# Designing a minibinder against a YdcF family protein

The target is a YdcF family protein from Rhodobacterales.

Target sequence: MSASLSRVTPTAIVLGAAVWAGGVPSPTLTRRIETAARAYRAKQVDRIVVSGGVGRHPPSEAEVMARALRDIGIPDAAIIEEPTATNTLDNLRLSHRLIPEGTPVVLITDAYHQPRARLVARRLGMKATSLSPPLKGANLRQVVTGSLREFLAFWWYLFRD

Starting binder: MDVFEIIKKFMKSFEETGDVNKAFNVIRDDVREEFGDDVNEDEVYEFLRELADDALLFKLFFD

Folding the sequences together gives this model.
Amino acid sequence: MSASLSRVTPTAIVLGAAVWAGGVPSPTLTRRIETAARAYRAKQVDRIVVSGGVGRHPPSEAEVMARALRDIGIPDAAIIEEPTATNTLDNLRLSHRLIPEGTPVVLITDAYHQPRARLVARRLGMKATSLSPPLKGANLRQVVTGSLREFLAFWWYLFRD
Amino acid sequence: MDVFEIIKKFMKSFEETGDVNKAFNVIRDDVREEFGDDVNEDEVYEFLRELADDALLFKLFFD
């Protein structure tokens, strides 16, 4: 019998998304915030790391997410801010440092973004599963644009000199 | 300057500086000139930020 296996409630890591002028969360960021709150209330996670620095408009994505989570009743003690990351690698790398070693994580980001996030998590040795906002609320234009963006980035990578 | 030249210029600046905001500023005037002063710069910025993130990850995992 393996007594070395332990079950620890996962921590959510919410990857940031756009903050509009005036500190307003974009619809994408809002849906990720709501997904994190549902996971917490369902006891699927017992803590939420919100990760994202300042994009085009202040404040940081992490600050916006933390404020929104508190406003809908998530206890402050359950919310951990990582307000500096500017890319997916740093979202996960810096959030990982804020979580006790060996803690499983639930990656909260849109479904089209999950392959990227999961590859980074694997590289960092994280025990990760995925949870994404429902596609019903997704902006179809953003999904199509995201797919085109990934194609262009791969094309750039192949033909860079 | 067309769209692909704007993207190349952005990506070159990002590769040299590691800074999305600096790279965006390099091409901001080119964007306005190509698409007009009423272009949604927030959407252009977010597109380019995510492009840079994708390109970094391709480099990390395929180099």
């Amino acid at each position: 019998m393996s007594a070395s296996l332990s079950r620890v409630t996962p921590t959510a890591i919410v990857l940031g998304a756009a903050v509009w002028a005036g500190g307003v969360p974009s619809p994408t960021l809002t849906r990720r915030i709501e997904t994190a709150a549902r996971a917490y209330r369902a006891k699927q996670v017992d803590r939420i790391v919100v990760s994202g620095g300042v994009g085009r408009h202040p404040p940081s994505e992490a600050e916006v997410m933390a404020r929104a989570l508190r406003d809908i009743g998530i206890p402050d003690a359950a919310i951990i801010e990582e307000p500096t990351a500017t890319n997916t690698l740093d979202n996960l790398r810096l959030s990982h440092r804020l979580i006790p070693e060996g803690t499983p994580v639930v990656l909260i980001t849109d479904a089209y973004h999950q392959p990227r996030a999961r590859l980074v998590a694997r590289r960092l040795g994280m025990k990760a599963t995925s949870l994404s906002p429902p596609l019903k609320g997704a902006n179809l234009r953003q999904v199509v644009t995201g797919s085109l963006r990934e194609f262009l980035a791969f094309w750039w990578y192949l033909f860079r000199d | 300057m067309d769209v692909f030249e704007i993207i190349k210029k952005f990506m070159k600046s990002f590769e040299e500086t590691g800074d999305v905001n600096k790279a965006f500023n390099v091409i901001r005037d080119d964007v306005r000139e190509e698409f007009g002063d009423d272009v949604n710069e927030d959407e252009v910025y977010e597109f380019l930020r995510e492009l840079a993130d994708d390109a970094l990850l391709f480099k990390l995992f395929f180099d």

All structures and outcomes here are computed predictions, and real binding may differ.

## The end of helix 3 and sites away from the target

Step 1 is L57W+F62W, both in the binder's helix 3. Leu57 rests against the target's Thr88, Arg116 and Val120, while Phe62 lies on the target's Tyr157 and makes a backbone hydrogen bond to it. Carrying these edits, the binder is predicted to bind far worse than the starting design. No reliable placement emerges, perhaps because the two tryptophans together are too bulky.

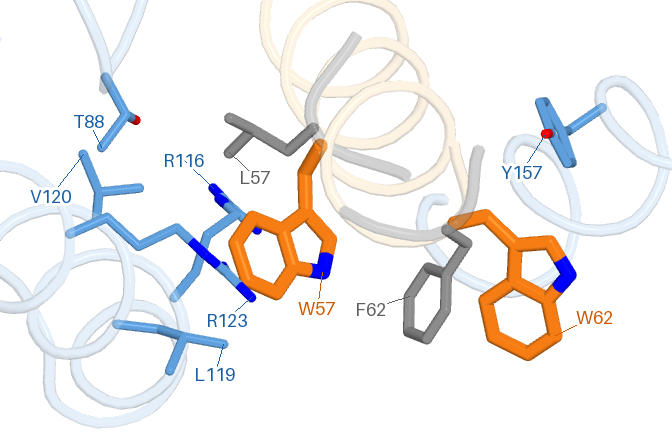
L57W+F62W near the target's Arg116, Val120 and Tyr157, with old side chains gray, new ones orange and target residues blue. In every panel, a dashed line is a polar contact in that particular model; only those that persist from model to model count as bonds in the text.

Step 2 is D54L+F58Y. The binder's Asp54 forms a salt bridge with the target's Arg116 but sits near its like-charged Glu150; Phe58 touches the target's Ala153, Phe154 and Tyr157. This variant performs better in the prediction and becomes the working design. Leu54 nestles against the target's Arg116, Arg149, Glu150 and Ala153, and Tyr58 keeps the old ring's partners. Relieving charge repulsion plausibly outweighs losing the salt bridge, although Tyr58 may also contribute.

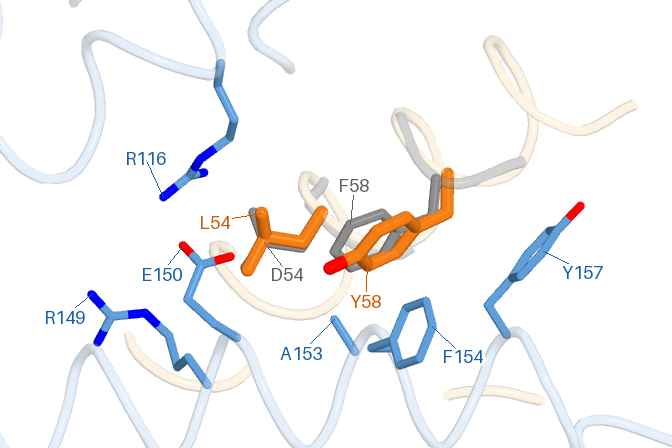
D54L+F58Y beside the target's Arg116, Glu150, Ala153 and Tyr157.

Step 3 is F47D+L57Y. The binder's Phe47 covers the target's Thr145, Arg149 and Leu152, and Leu57 meets its Arg116 and Val120. I'd call this pair a predicted loser for binding, so it is dropped. Asp47 gains a salt bridge to Arg149, while Tyr57 trades Val120 for the target's Leu119. An exposed charge pair may be poor compensation for lost nonpolar contact.

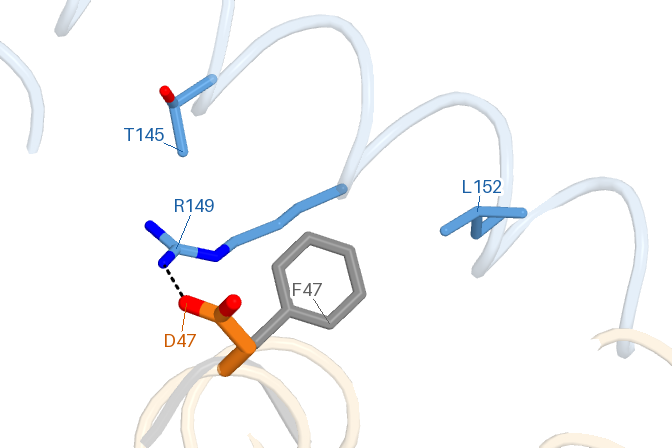
F47D beside the target's Thr145, Arg149 and Leu152.

Step 4 is V3A+D19S. Neither the binder's Val3, in helix 1, nor Asp19, in a loop, touches the target consistently. The pair makes for a better binder in the prediction and joins the working design. The new residues also stay clear of the target, though the binder's Leu60 now meets the target's Leu89. The contacts do not really explain the gain.

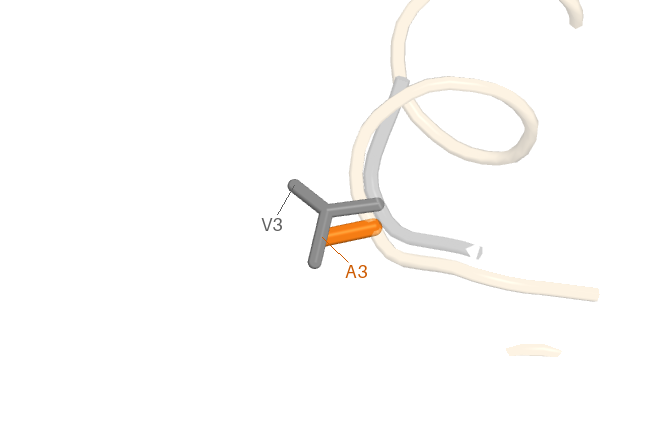
V3A, with no target residue near enough to be drawn.

Step 5 is L57F+F62N. The binder's Leu57 still touches the target's Arg116 and Val120, and Phe62 sits on its Tyr157. This pair is likely an improvement in predicted binding and is carried forward. The binder shifts, and Phe57 adds the target's Leu119, Ala153, Trp156 and Tyr157 to its partners, while Asn62 only grazes Trp156. The binder's Glu50 also gains a salt bridge to the target's Arg149. Phenylalanine seems to fill this hydrophobic patch well. Tryptophan and tyrosine may be too large or polar, but they came with different companion edits.

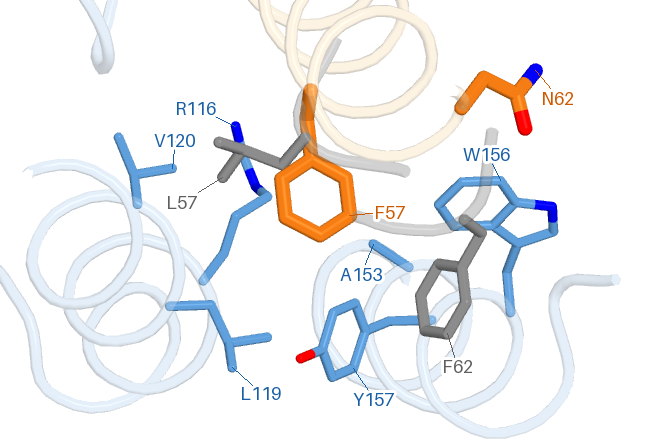
L57F+F62N among the target's Leu119, Val120, Trp156 and Tyr157.

## Polar contacts along helix 3 and the edge at Arg123

Step 6 is F24V+E41Q. The target's Arg56 lies against the binder's Phe24, in helix 2, and forms a salt bridge with Glu41, in helix 3. These edits may render the binder far less potent than the working design, according to the prediction, and are discarded. The binder moves, Val24 loses contact and Gln41 only brushes Arg56. Arginine suits both a neighboring ring and an opposite charge, and removing them together probably loosens this region.

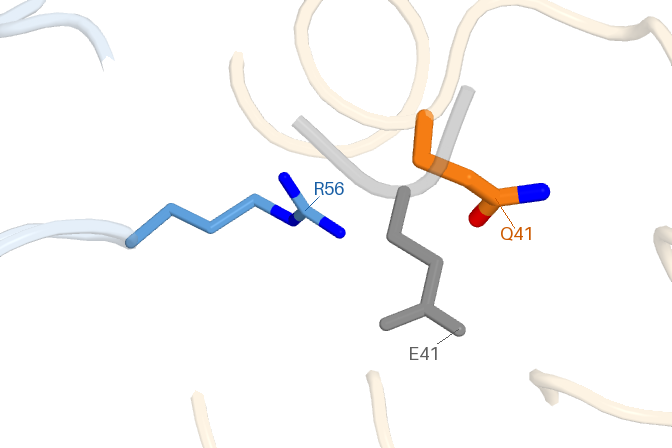
E41Q beside the target's Arg56.

Step 7 is D53E+F61L. The binder's Asp53 touches the target's Asn87, hydrogen-bonds to Thr88 and pairs with Arg116. The binder's Phe61 contacts the target's Leu119, Arg123, Trp156 and Tyr157, with a backbone hydrogen bond to Arg160. Carrying these edits, the binder is expected to bind far worse, and no convincing complex forms. Glutamate keeps the charge but may overshoot aspartate's hydrogen bonds, while leucine offers less surface than a ring.

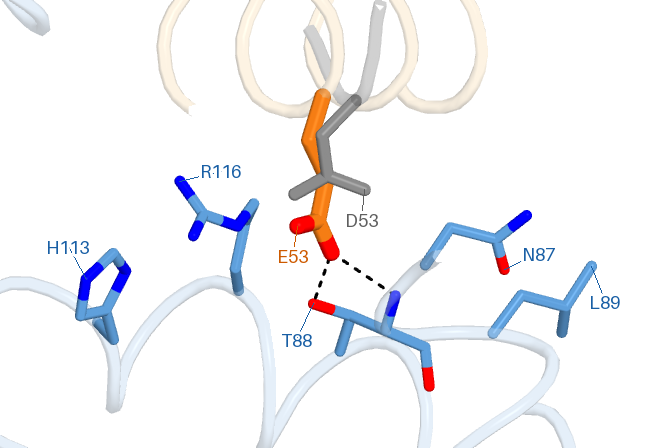
D53E near the target's Asn87, Thr88 and Arg116.

Step 8 is Y45W+L60D. The binder's Tyr45 lies over the target's Gly55 and Arg56; Leu60 touches the target's Val120 and Arg123, with a backbone hydrogen bond to the latter. This variant performs far worse than the working design in the prediction. Trp45 keeps the same partners, but Asp60 hardly reaches the target's Leu89 and Arg123. The binder shifts, and its Phe57 leaves the target's Trp156 and Tyr157. Position 60 may need nonpolar packing even with an arginine nearby.

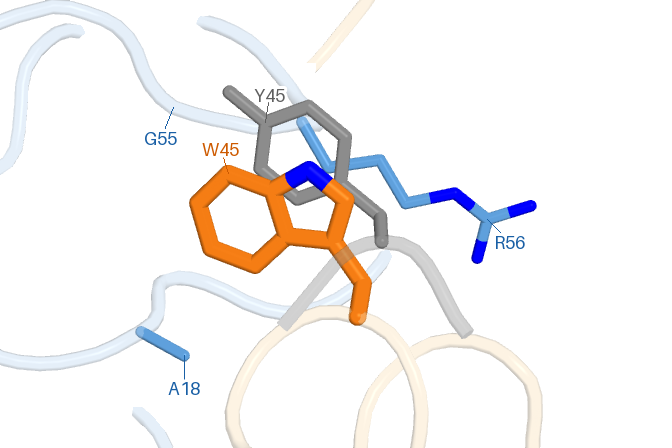
Y45W beside the target's Ala18, Gly55 and Arg56.

Step 9 is E41K+D53G. The binder's Glu41 pairs with the target's Arg56, and Asp53 engages its Asn87, Thr88 and Arg116. I'd call this a heavy loser for predicted binding. The binder finds no dependable position. Lysine would bring positive charge toward an arginine, while glycine removes the hydrogen-bonding side chain and tends to weaken helices; either could be responsible.

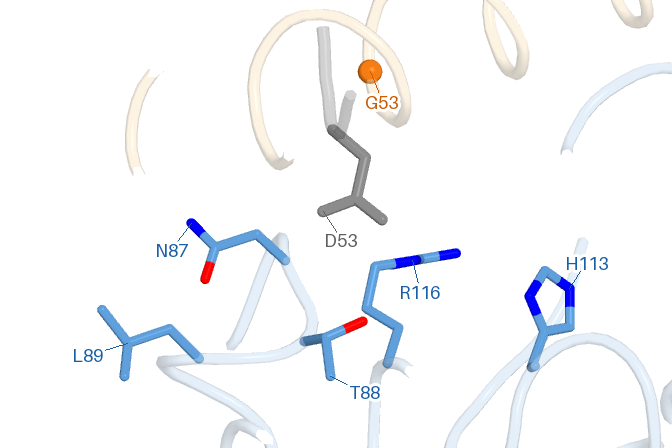
D53G near the target's Asn87, Thr88 and Arg116.

Step 10 is E41D+L60I, changing the binder residues that meet the target's Arg56 and its Val120 and Arg123, respectively. The pair makes for a far worse predicted binder. Asp41 keeps the salt bridge, and Ile60 keeps the backbone hydrogen bond but now packs on the target's Leu89. The binder's Glu50 loses its bridge to the target's Arg149, and Phe57 loses the target's Trp156. These edits preserve chemistry, so length and branching appear to matter too.

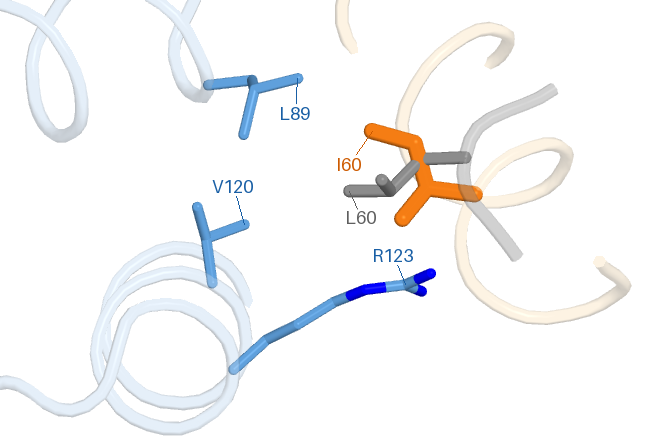
L60I near the target's Leu89, Val120 and Arg123.

Step 11 is D42T+R49T. The binder's Asp42 touches the target's Trp20, pairs with Arg56 and hydrogen-bonds to His57, while the binder's Arg49 forms a salt bridge with the target's Glu61. This is likely a large setback for predicted binding. No trustworthy arrangement appears, plausibly because short, neutral threonines can replace neither charge pair.

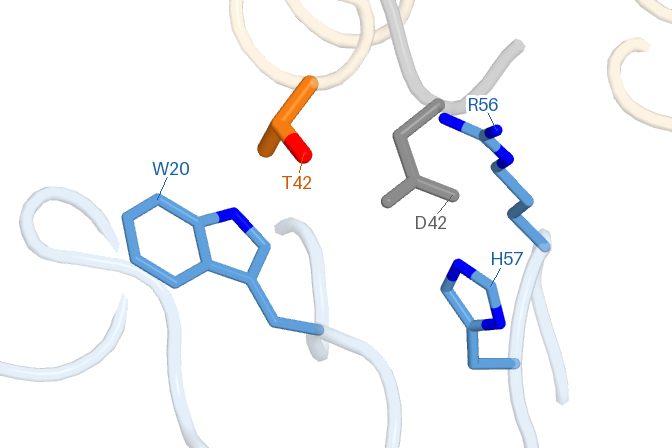
D42T beside the target's Trp20, Arg56 and His57.

Step 12 is D42A+L60V. The binder's Asp42 engages the target's Trp20, Arg56 and His57, and Leu60 leans on its Val120 and Arg123. The prediction suggests these edits may render the binder far less potent, and its placement is uncertain. Alanine cannot supply aspartate's polar bonds, and valine has less reach than leucine, so the helix may lose support at both ends.

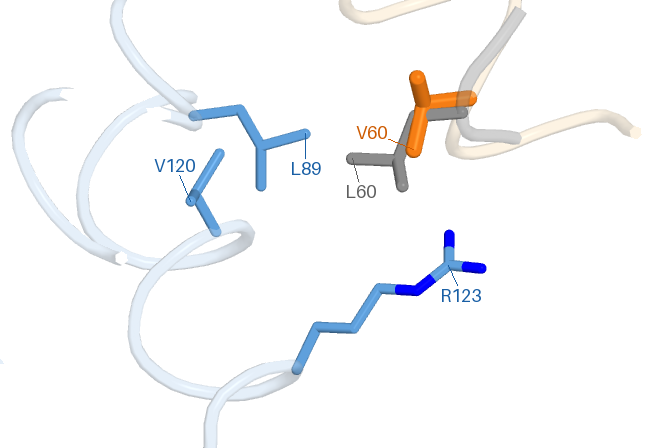
L60V near the target's Leu89, Val120 and Arg123.

## The hydrophobic patch and its polar borders

Step 13 is E41Y+F57V. The binder's Glu41 pairs with the target's Arg56, and Phe57 spans the patch from the target's Arg116 to Tyr157. Carrying these edits, the binder is predicted to bind far worse than the working design. Tyr41 scarcely contacts Arg56, and Val57 reaches only the target's Arg116 and Val120. Valine is hydrophobic but seems too small here, although the lost salt bridge may share the blame.

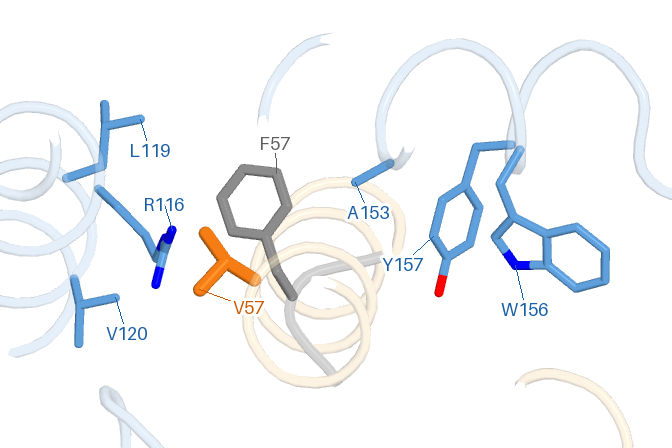
F57V among the target's Arg116, Val120, Trp156 and Tyr157.

Step 14 is R49F+L56A. The binder's Arg49 pairs with the target's Glu61, and Leu56 rests on the target's Asn87. This variant performs far worse in the prediction, with no credible bound position. Phenylalanine cannot balance Glu61's charge, and alanine probably leaves Asn87 uncovered.

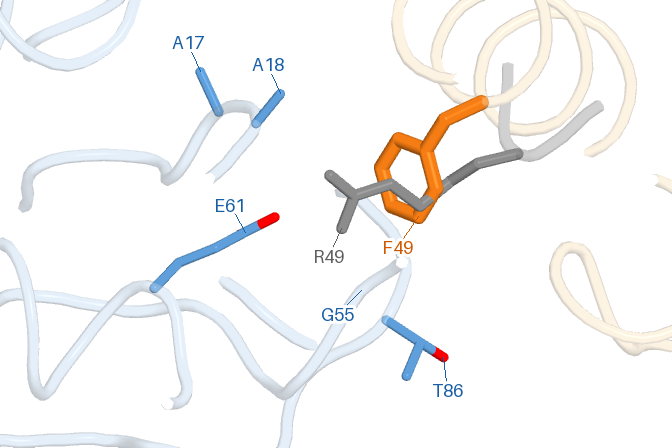
R49F near the target's Ala18, Glu61 and Thr86.

Step 15 is L54M+L60Y. The binder's Leu54 lies against the target's Arg116 and Arg149, and Leu60 against its Val120 and Arg123. I'd call this a predicted loser for binding, though a milder one than step 14. Met54 touches the target's Arg116 and Ala153; Tyr60 touches its Leu89 and Arg123, keeping the backbone hydrogen bond. The binder shifts, and its Phe57 loses the target's Trp156 and Tyr157, suggesting that the longer side chains unseat the helix.

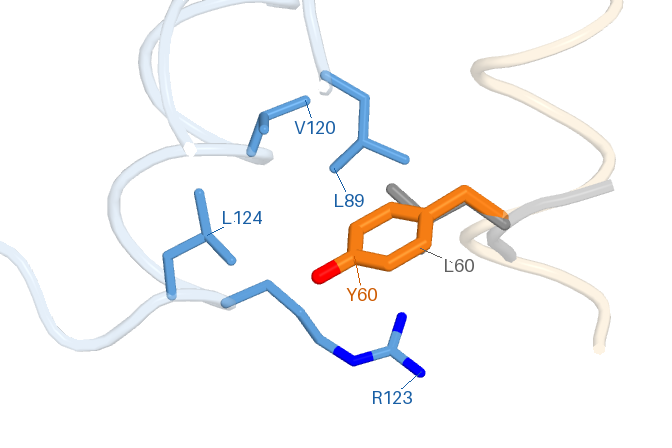
L60Y near the target's Leu89, Val120, Arg123 and Leu124.

Step 16 is E41D+F57Q. The binder's Glu41 bridges to the target's Arg56, while Phe57 fills the patch around its Leu119, Val120 and Trp156. The pair makes for a far worse predicted binder, with no well-defined complex. Polar glutamine probably suits that patch poorly, but E41D also featured in the large loss at step 10, so it may contribute.

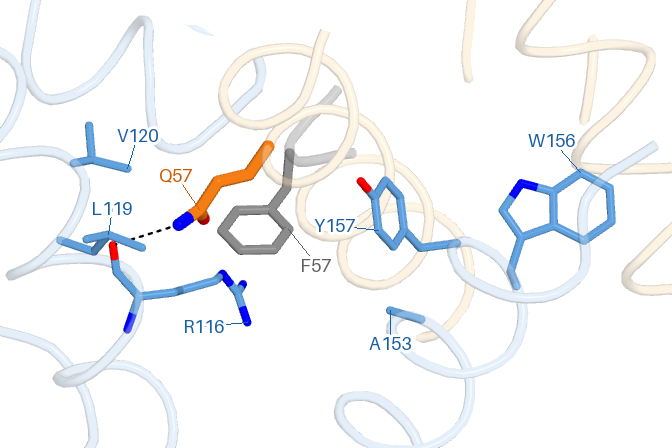
F57Q among the target's Leu119, Val120, Trp156 and Tyr157.

Step 17 is Y45A+L56V. The binder's Tyr45 covers the target's Gly55 and Arg56, and Leu56 meets its Asn87. This is likely a large setback for predicted binding. The binder cannot be placed with confidence, perhaps because both smaller side chains leave gaps against the target's loops.

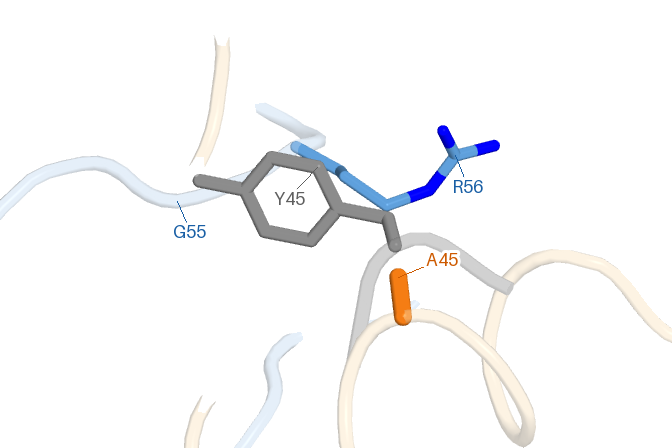
Y45A beside the target's Gly55 and Arg56.

## The whole interface

The best design is the one from step 5, carrying V3A+D19S+D54L+L57F+F58Y+F62N. It is predicted to bind far better than the starting binder, with a confidently modelled interface.

Final binder: MDAFEIIKKFMKSFEETGSVNKAFNVIRDDVREEFGDDVNEDEVYEFLRELADLALFYKLFND

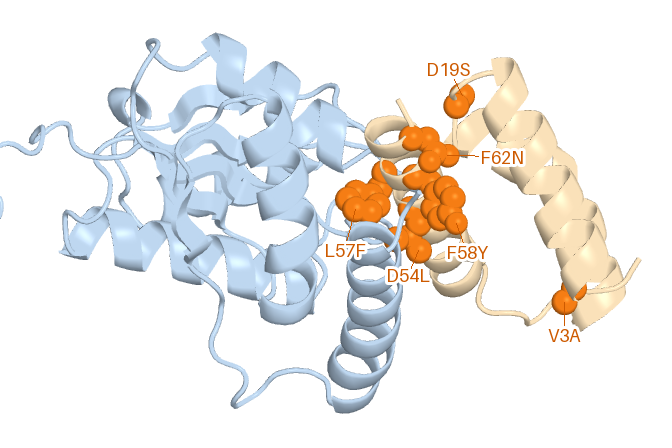
The final complex, with the target pale blue, the binder pale orange and side chains that differ from the start as orange spheres.

Every step paired two edits, so preferences at single positions remain inferences. The predictions favor a binder whose helix 3 carries most of the interface. Around the target's Arg56, they favor Glu41 and Asp42 for charge pairing, with rings at binder positions 24 and 45. Further along, the binder's Arg49 complements the target's Glu61, Glu50 pairs with its Arg116 and Arg149, and the short Asp53 engages its Thr88 and Arg116.

Toward the helix's end, the predictions favor nonpolar shape: phenylalanine at binder positions 57 and 61 for the patch around the target's Leu119 and Trp156, and leucine at 54, 56 and 60. They disfavor an acid at 54, close to the target's Glu150, small or polar residues at 57, and removing the charges at 41, 42, 49 or 53. Even conservative edits at 41, 53 and 60 accompany large predicted losses, so this target appears to need the right reach and shape as well as the right chemistry.